Q: The target is a bacterial pyridoxamine 5'-phosphate oxidase N-terminal domain-containing protein.

Target sequence: MERLSVPPAIESRLRREWIAWFTTVRADGQPQPVPVWFLWEDGWFVIFSQPRTQKLRNIRANPRVSLHLNSDARGSEVVRFDGVAEIVPDGQPATAFPAMIEKYREGIRSLGMTPESFAREYSVQIRVRPTRLMHW

Starting minibinder sequence: MTDEEFRELARRLAEEAARSPEPSEKLWDAFEYLRRKDPDEELSAENSLIFRLIFRAAVNDDPEDIEELEEFLA

Predicted complex (target, then binder):
């Protein structure tokens, strides 16, 4: 499967920025955007969730998702991806992703957690394969 | 800020978020606002738990998580 080409300036934002707005679709058709911490690695997004969350239920019913970064107040610097989400069976924990831990070390500390306790609580790995990038 | 001030601010932000059509956005704004108020000092156990509950409610977008947050802050 051909990988989506992502401009270097956008890859730089993906490595630097803390949240993306991850939109999944409920069974009733309602799009449901939530903020997520994410890692951009090897052309995929990696997200960790607690088990039995609404986003996981949504993905199981409909794997088509959207991810977007924050824009400025006037709507410039927009970055949005369409993608396909997969809940990774027996996925590696967050602690197996050193780049994720380094990116979010301050956030994990703010939660009063360690990388190990964060990985235990946010134990479900989601991968998102981007299929389309829209930016301006 | 004192622990009491932090708790009261978190309570107000949680109430505002519960009434919002976009609770996850309000809760994430609250998380970032409160985090910027928390310097490089070690958090109290209560404040750490408040952060975890706000973060959980924002990322999960589940009324049950918002209820748990509000009950903790009541």
């Amino acid at each position: 499967m051909e990988r989506l080409s992502v401009p270097p300036a956008i890859e730089s934002r993906l490595r630097r920025e803390w949240i993306a707005w991850f939109t999944t679709v409920r069974a009733d058709g309602q799009p449901q955007p939530v903020p997520v911490w994410f890692l951009w690695e090897d052309g995929w997004f990696v997200i960790f969730s607690q088990p039995r969350t609404q986003k996981l239920r949504n993905i199981r019913a409909n794997p088509r998702v959207s991810l977007h970064l924050n824009s400025d107040a006037r709507g410039s610097e927009v970055v949005r991806f369409d993608g396909v989400a997969e809940i990774v069976p027996d996925g590696q924990p967050a602690t197996a992703f050193p780049a994720m831990i380094e990116k979010y070390r301050e956030g994990i500390r703010s939660l009063g957690m360690t990388p190990e306790s964060f990985a235990r609580e946010y134990s479900v790995q989601i991968r998102v394969r981007p299929t389309r990038l829209m930016h301006w | 800020m004192t622990d009491e001030e932090f708790r009261e601010l978190a309570r107000r932000l949680a109430e505002e978020a519960a009434r919002s059509p976009e609770p996850s956005e309000k809760l994430w704004d609250a998380f970032e606002y409160l985090r910027r108020k928390d310097p490089d000092e070690e958090l109290s156990a209560e404040n750490s738990l408040i952060f975890r509950l706000i973060f959980r409610a924002a990322v999960n977008d589940d009324p049950e998580d918002i209820e748990e947050l509000e009950e903790f802050l009541a």

A: All structures and binding outcomes here are computed predictions, not laboratory measurements.

Q: How does the first trial, E32→W/R52→H in the binder, fare?

A: It is far inferior by the score, so the starting design remains the incumbent. Binder E32 only grazes target W18, while R52 lies against target L111 and M113. The variant cannot be placed reliably, leaving the cause open.

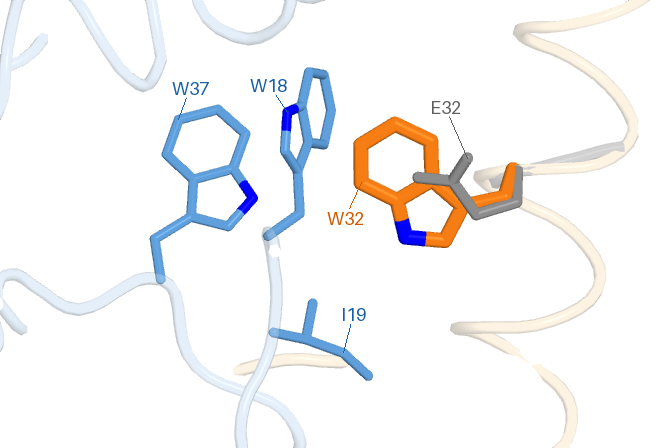
E32→W overlaid on the earlier pose by target W18, I19 and W37, with the old side chain gray, the new orange and target residues blue. Throughout, dashed lines are the polar contacts of just the one model drawn; the text follows the consensus of the predictions, so the two can differ.

Q: What about S24→R/F31→L/F51→I/R52→A?

A: By the score, it is far inferior. Binder F31, F51 and R52 all meet target L111, and S24 skims target P33 to P35. No dependable pose emerges, but smaller side chains may leave that leucine poorly covered.

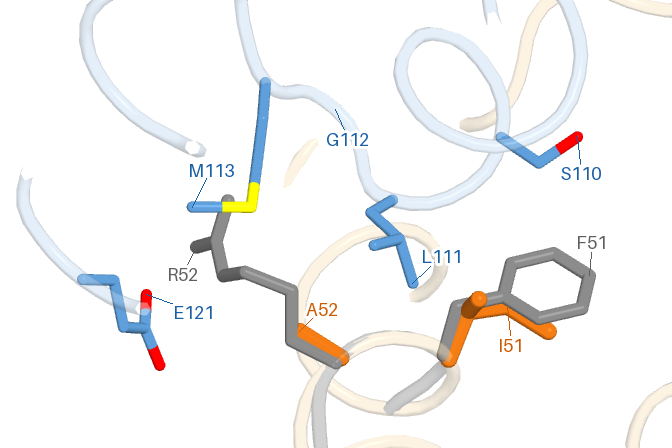
R52→A/F51→I overlaid on the earlier pose, near target S110, L111 and M113.

Q: And V59→A/N60→Y?

A: This pair is far inferior by the score. Binder V59's backbone hydrogen-bonds to target K55, and N60 bonds to target Q50 and K55. A bulky tyrosine might disrupt this polar cluster, though the variant's placement is uncertain.

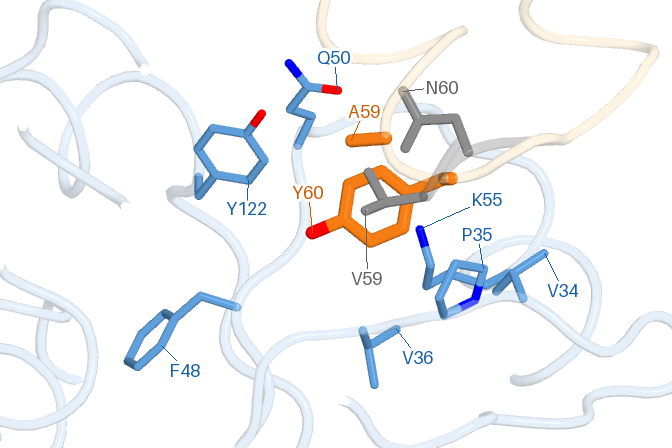
N60→Y/V59→A with target P35, Q50 and K55.

Q: What does R56→K do alone?

A: It is superior by the score and becomes the incumbent. In binder helix 3, lysine keeps arginine's contact with target Q50 but loses its salt bridge to target E121. Binder V59 now rests on target P35, so a small resettling may outweigh that loss.

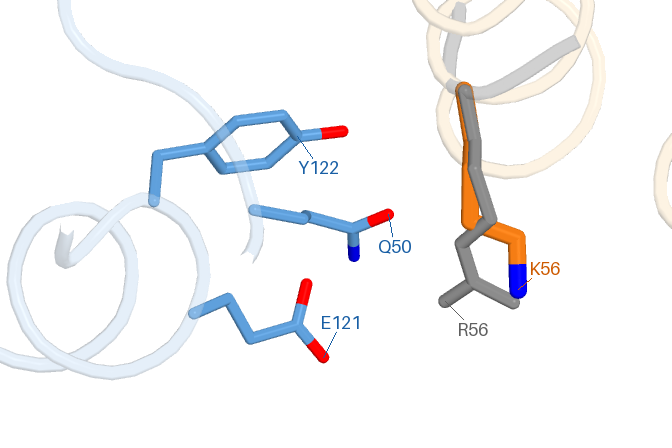
R56→K beside target Q50, E121 and Y122.

Q: How does R35→K/E41→Y/F55→I compare?

A: The score rates it far inferior. Binder R35 touches target W18 and pairs with target E106, E41 brushes target R109, and F55 nestles among target W37, L111 and Y122. Losing that ring could be costly, but there is no trustworthy new pose to inspect.

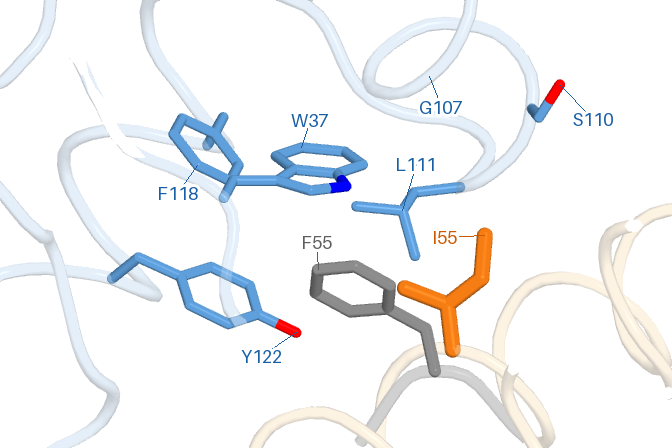
F55→I among target W37, L111, F118 and Y122.

Q: What comes of S24→A/F31→W/E32→D/F55→V?

A: The result is far inferior by the score, with no reliable placement. Binder S24 and E32 hardly reach the target, whereas both phenylalanines contact target L111. Enlarging one and shrinking the other may spoil the hydrophobic fit.

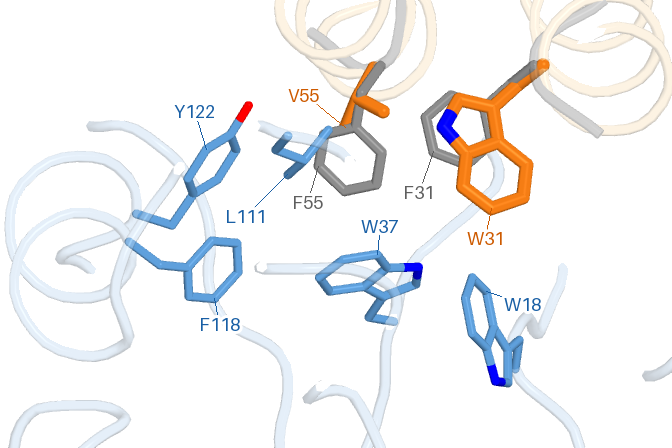
F55→V/F31→W overlaid on the earlier pose, near target W37, L111 and Y122.

Q: And E32→A/A58→I?

A: It too is far inferior by the score. Binder E32 skims target W18, and A58 skims target V34 and P35. Isoleucine may lack room there, but the variant's pose is too uncertain to tell.

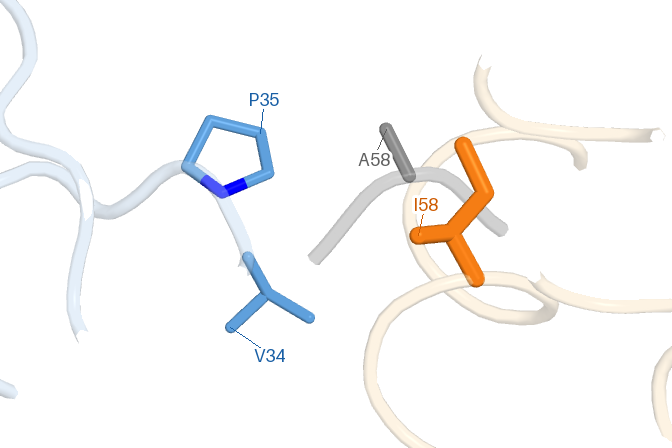
A58→I next to target V34 and P35.

Q: What happens with E25→R/W28→M/E32→L?

A: This trial is superior by the score, and all three helix 2 swaps carry forward. Binder R25 retains contact with target W21, M28 keeps target I19 and P35 while releasing W21, and L32 lightly touches target W18 and I19. Binder R35 gains a hydrogen bond to target S110, which binder F51 now also meets, while binder V59 leaves target P35. Flexible methionine may let the helix settle differently, though no swap is isolated.

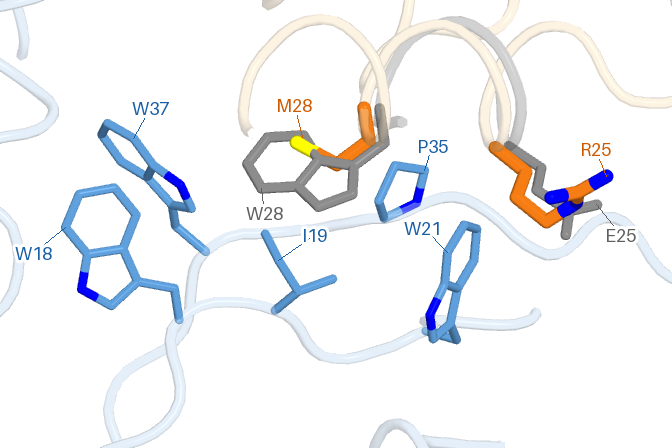
W28→M/E25→R with target I19, W21 and P35.

Q: What about S24→A/D40→V/S48→K/F51→N?

A: Superior by the score, it takes over as the incumbent. Where binder D40 has no stable contact, valine lies against target R109 and S110. Binder K48 reaches target S110 and G112, which serine only grazes. Binder N51 trades phenylalanine's packing against target S110 and L111 for a hydrogen bond to the S110 backbone. Meanwhile, binder A24 eases off target P35, and R35 loses its bond to target S110. Broader coverage of this target helix end plausibly explains the joint gain.

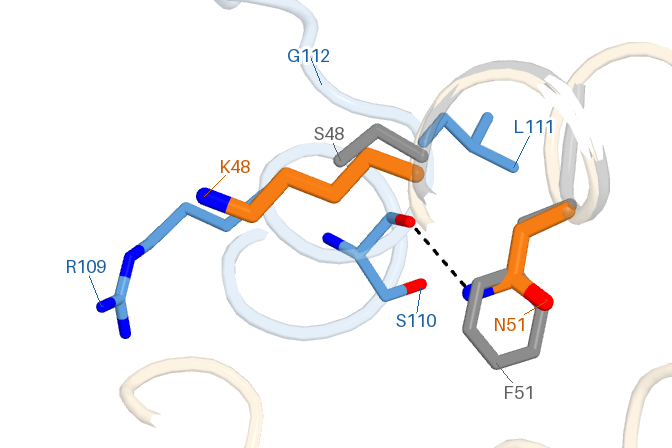
S48→K/F51→N around target R109, S110, L111 and G112.

Q: How does F31→L/V40→I/N51→Q/K56→E do?

A: It proves far inferior by the score. Binder I40 adds target E106 and Q51 keeps the backbone bond, but L31 loses phenylalanine's contacts with target W37 and L111, and binder L43 leaves target S110. Binder E56 still meets target Q50 but brings negative charge near target E121. Lost packing and repulsion may both contribute.

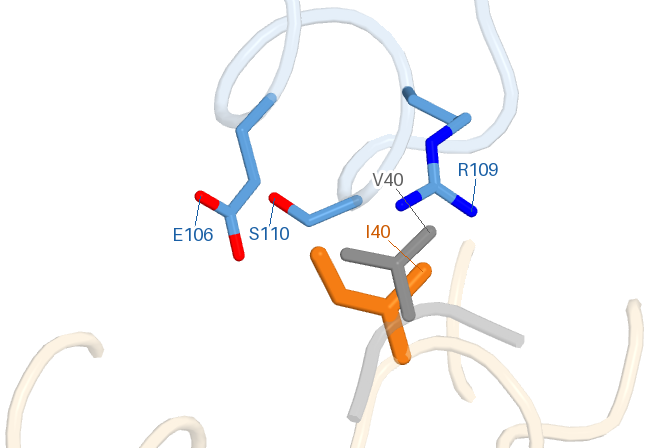
V40→I beside target E106, R109 and S110.

Q: And F31→R/R35→E/R52→K/V59→A?

A: The score places it far inferior to the incumbent. Binder R31 gives up the packing against target W37 and L111, while E35 loses the salt bridge to target E106 and scarcely reaches target W18. Binder K52 keeps its packing and adds a bridge to target E121, and A59 retains its backbone bond. Putting charge into the hydrophobic patch is one likely cost.

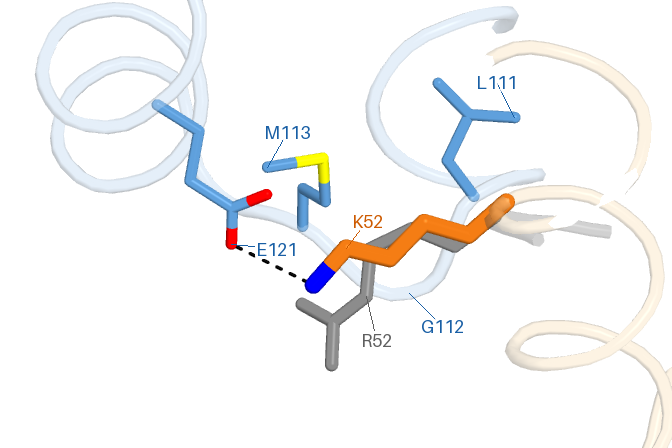
R52→K with target L111, M113 and E121.

Q: Where does V40→F/N51→D/R52→H land?

A: It is far inferior by the score. Binder F40 loses valine's hold on target R109 and S110, and L43 slips off target S110. Binder D51 hydrogen-bonds to that serine, and H52 keeps target L111 and M113 while adding a bond to target Y122. These bonds apparently cannot offset the lost loop packing.

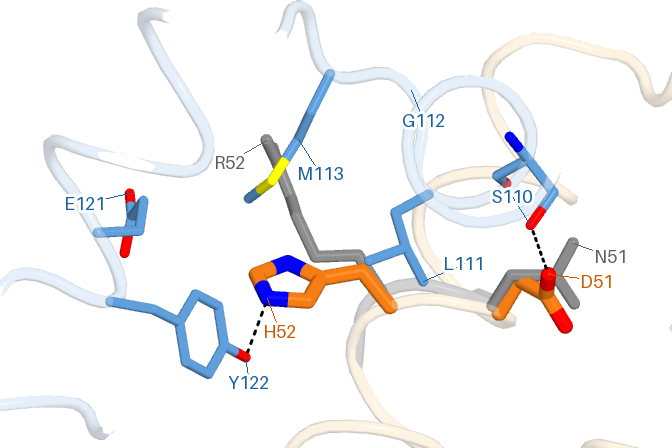
R52→H/N51→D near target S110, L111, M113 and Y122.

Q: What does R35→L/K37→L bring?

A: A design that is superior by the score, and a new incumbent. Binder L35 stays on target W18 without the salt bridge to target E106, and binder L32 now joins it. Two leucines plausibly suit the broad tryptophan ring. Binder position 37 has no lasting target contact either way, so contacts cannot explain any part it plays.

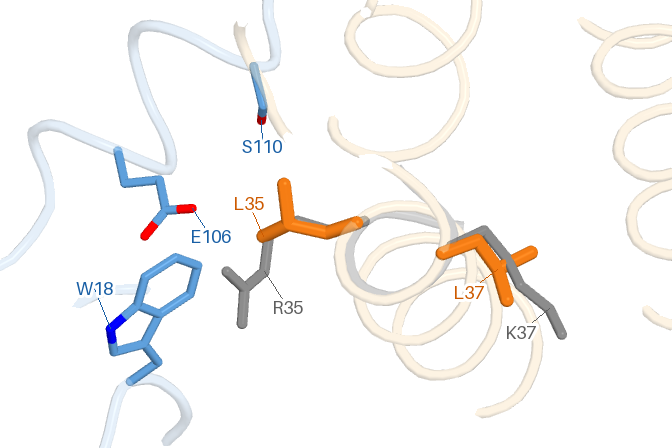
R35→L/K37→L with target W18, E106 and S110.

Q: How about E41→G/A58→L?

A: By the score, this pair is far inferior. Glycine removes binder E41's salt bridge to target R109, and L58 presses on target P35, which alanine only brushes. Binder M28 gains target W21 and R52 pairs with target E121, but L32 leaves target W18 and V40 leaves target R109 and S110. A looser loop or added bulk may shift the binder.

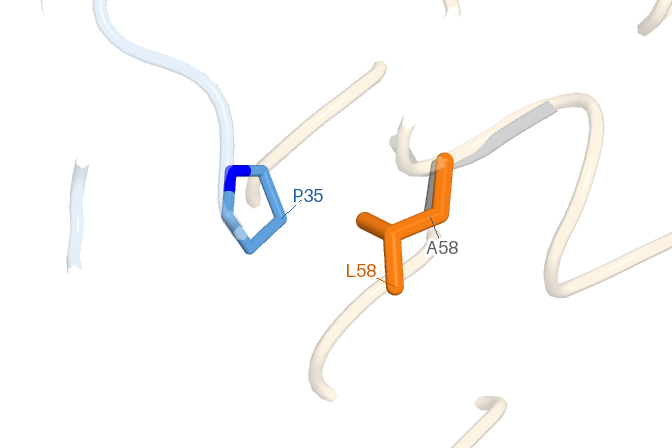
A58→L beside target P35.

Q: And L43→N/N51→Y/R52→V?

A: It comes out far inferior by the score. Binder N43 and K48 lose packing against target S110, and Y51 lacks the bond to its backbone. Binder V52 still touches target L111 but forfeits arginine's contact with target M113 and its bonds to the target L111 and G112 backbone. A regained bond from binder N60 to target K55 seems too little compensation.

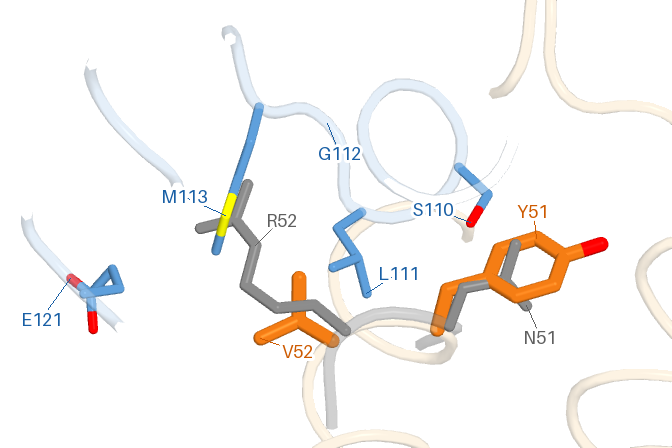
R52→V/N51→Y around target S110, L111, G112 and M113.

Q: What follows from L43→F/V59→A/D61→E?

A: The variant is far inferior by the score. Binder F43 loses target S110, and E61 keeps target V34 but drops the hydrogen bond to target Q32. Binder A59 preserves its backbone bond. Elsewhere, binder L32 leaves target W18, and R52 exchanges its bonds to the target backbone for a bridge to target E121. The larger loop residues may fit poorly.

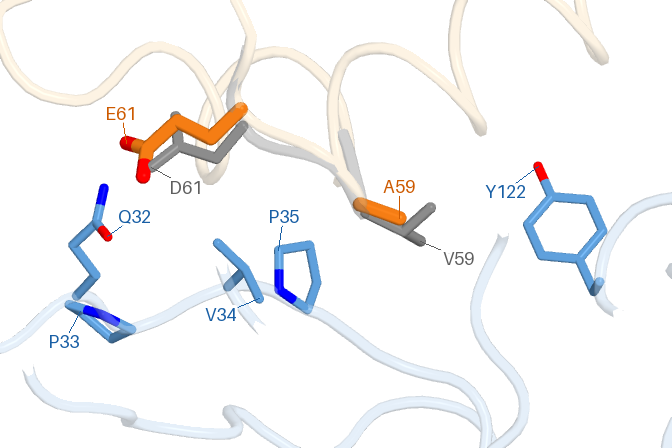
V59→A/D61→E near target Q32, V34 and P35.

Q: Which design is best overall?

A: The incumbent from the R35→L/K37→L trial, far superior to the start by the score and with a confidently predicted interface. It also carries R56→K, E25→R/W28→M/E32→L and S24→A/D40→V/S48→K/F51→N.

Final sequence: MTDEEFRELARRLAEEAARSPEPARKLMDAFLYLLRLDPVEELSAENKLINRLIFKAAVNDDPEDIEELEEFLA

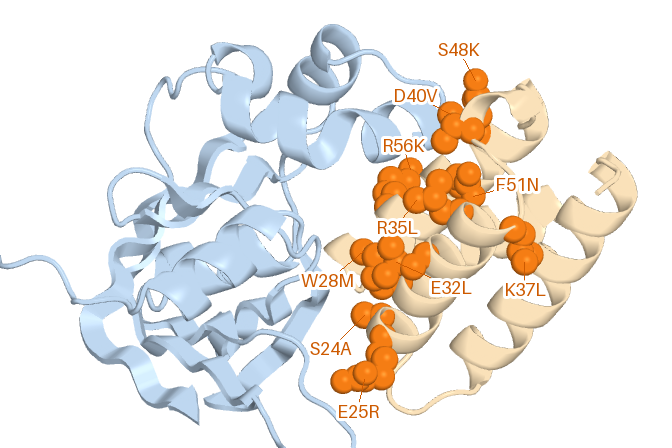
The final complex, with the target pale blue, the binder pale orange and side chains changed from the start as orange spheres.

Q: What does this target want from a binder?

A: The predictions favor a hydrophobic center: binder F31 and F55 against target W37 and L111, M28 against target I19 and P35, and L32 and L35 against target W18.

Around target R109 to M113, they favor aliphatic binder V40 and L43, acidic E41, long basic K48, and N51 and R52 donating hydrogen bonds to the target backbone. At the polar edge, binder K56 and N60 meet target Q50, V59's backbone bonds to target K55, and short, acidic D61 bonds to target Q32.

They disfavor designs that replace binder F31 or F55, put aromatics at 40 or 43, enlarge 58, or make 56 acidic, though each warning comes from combined swaps. Salt bridges alone are a poor guide to predicted binding, since two superior designs each give one up.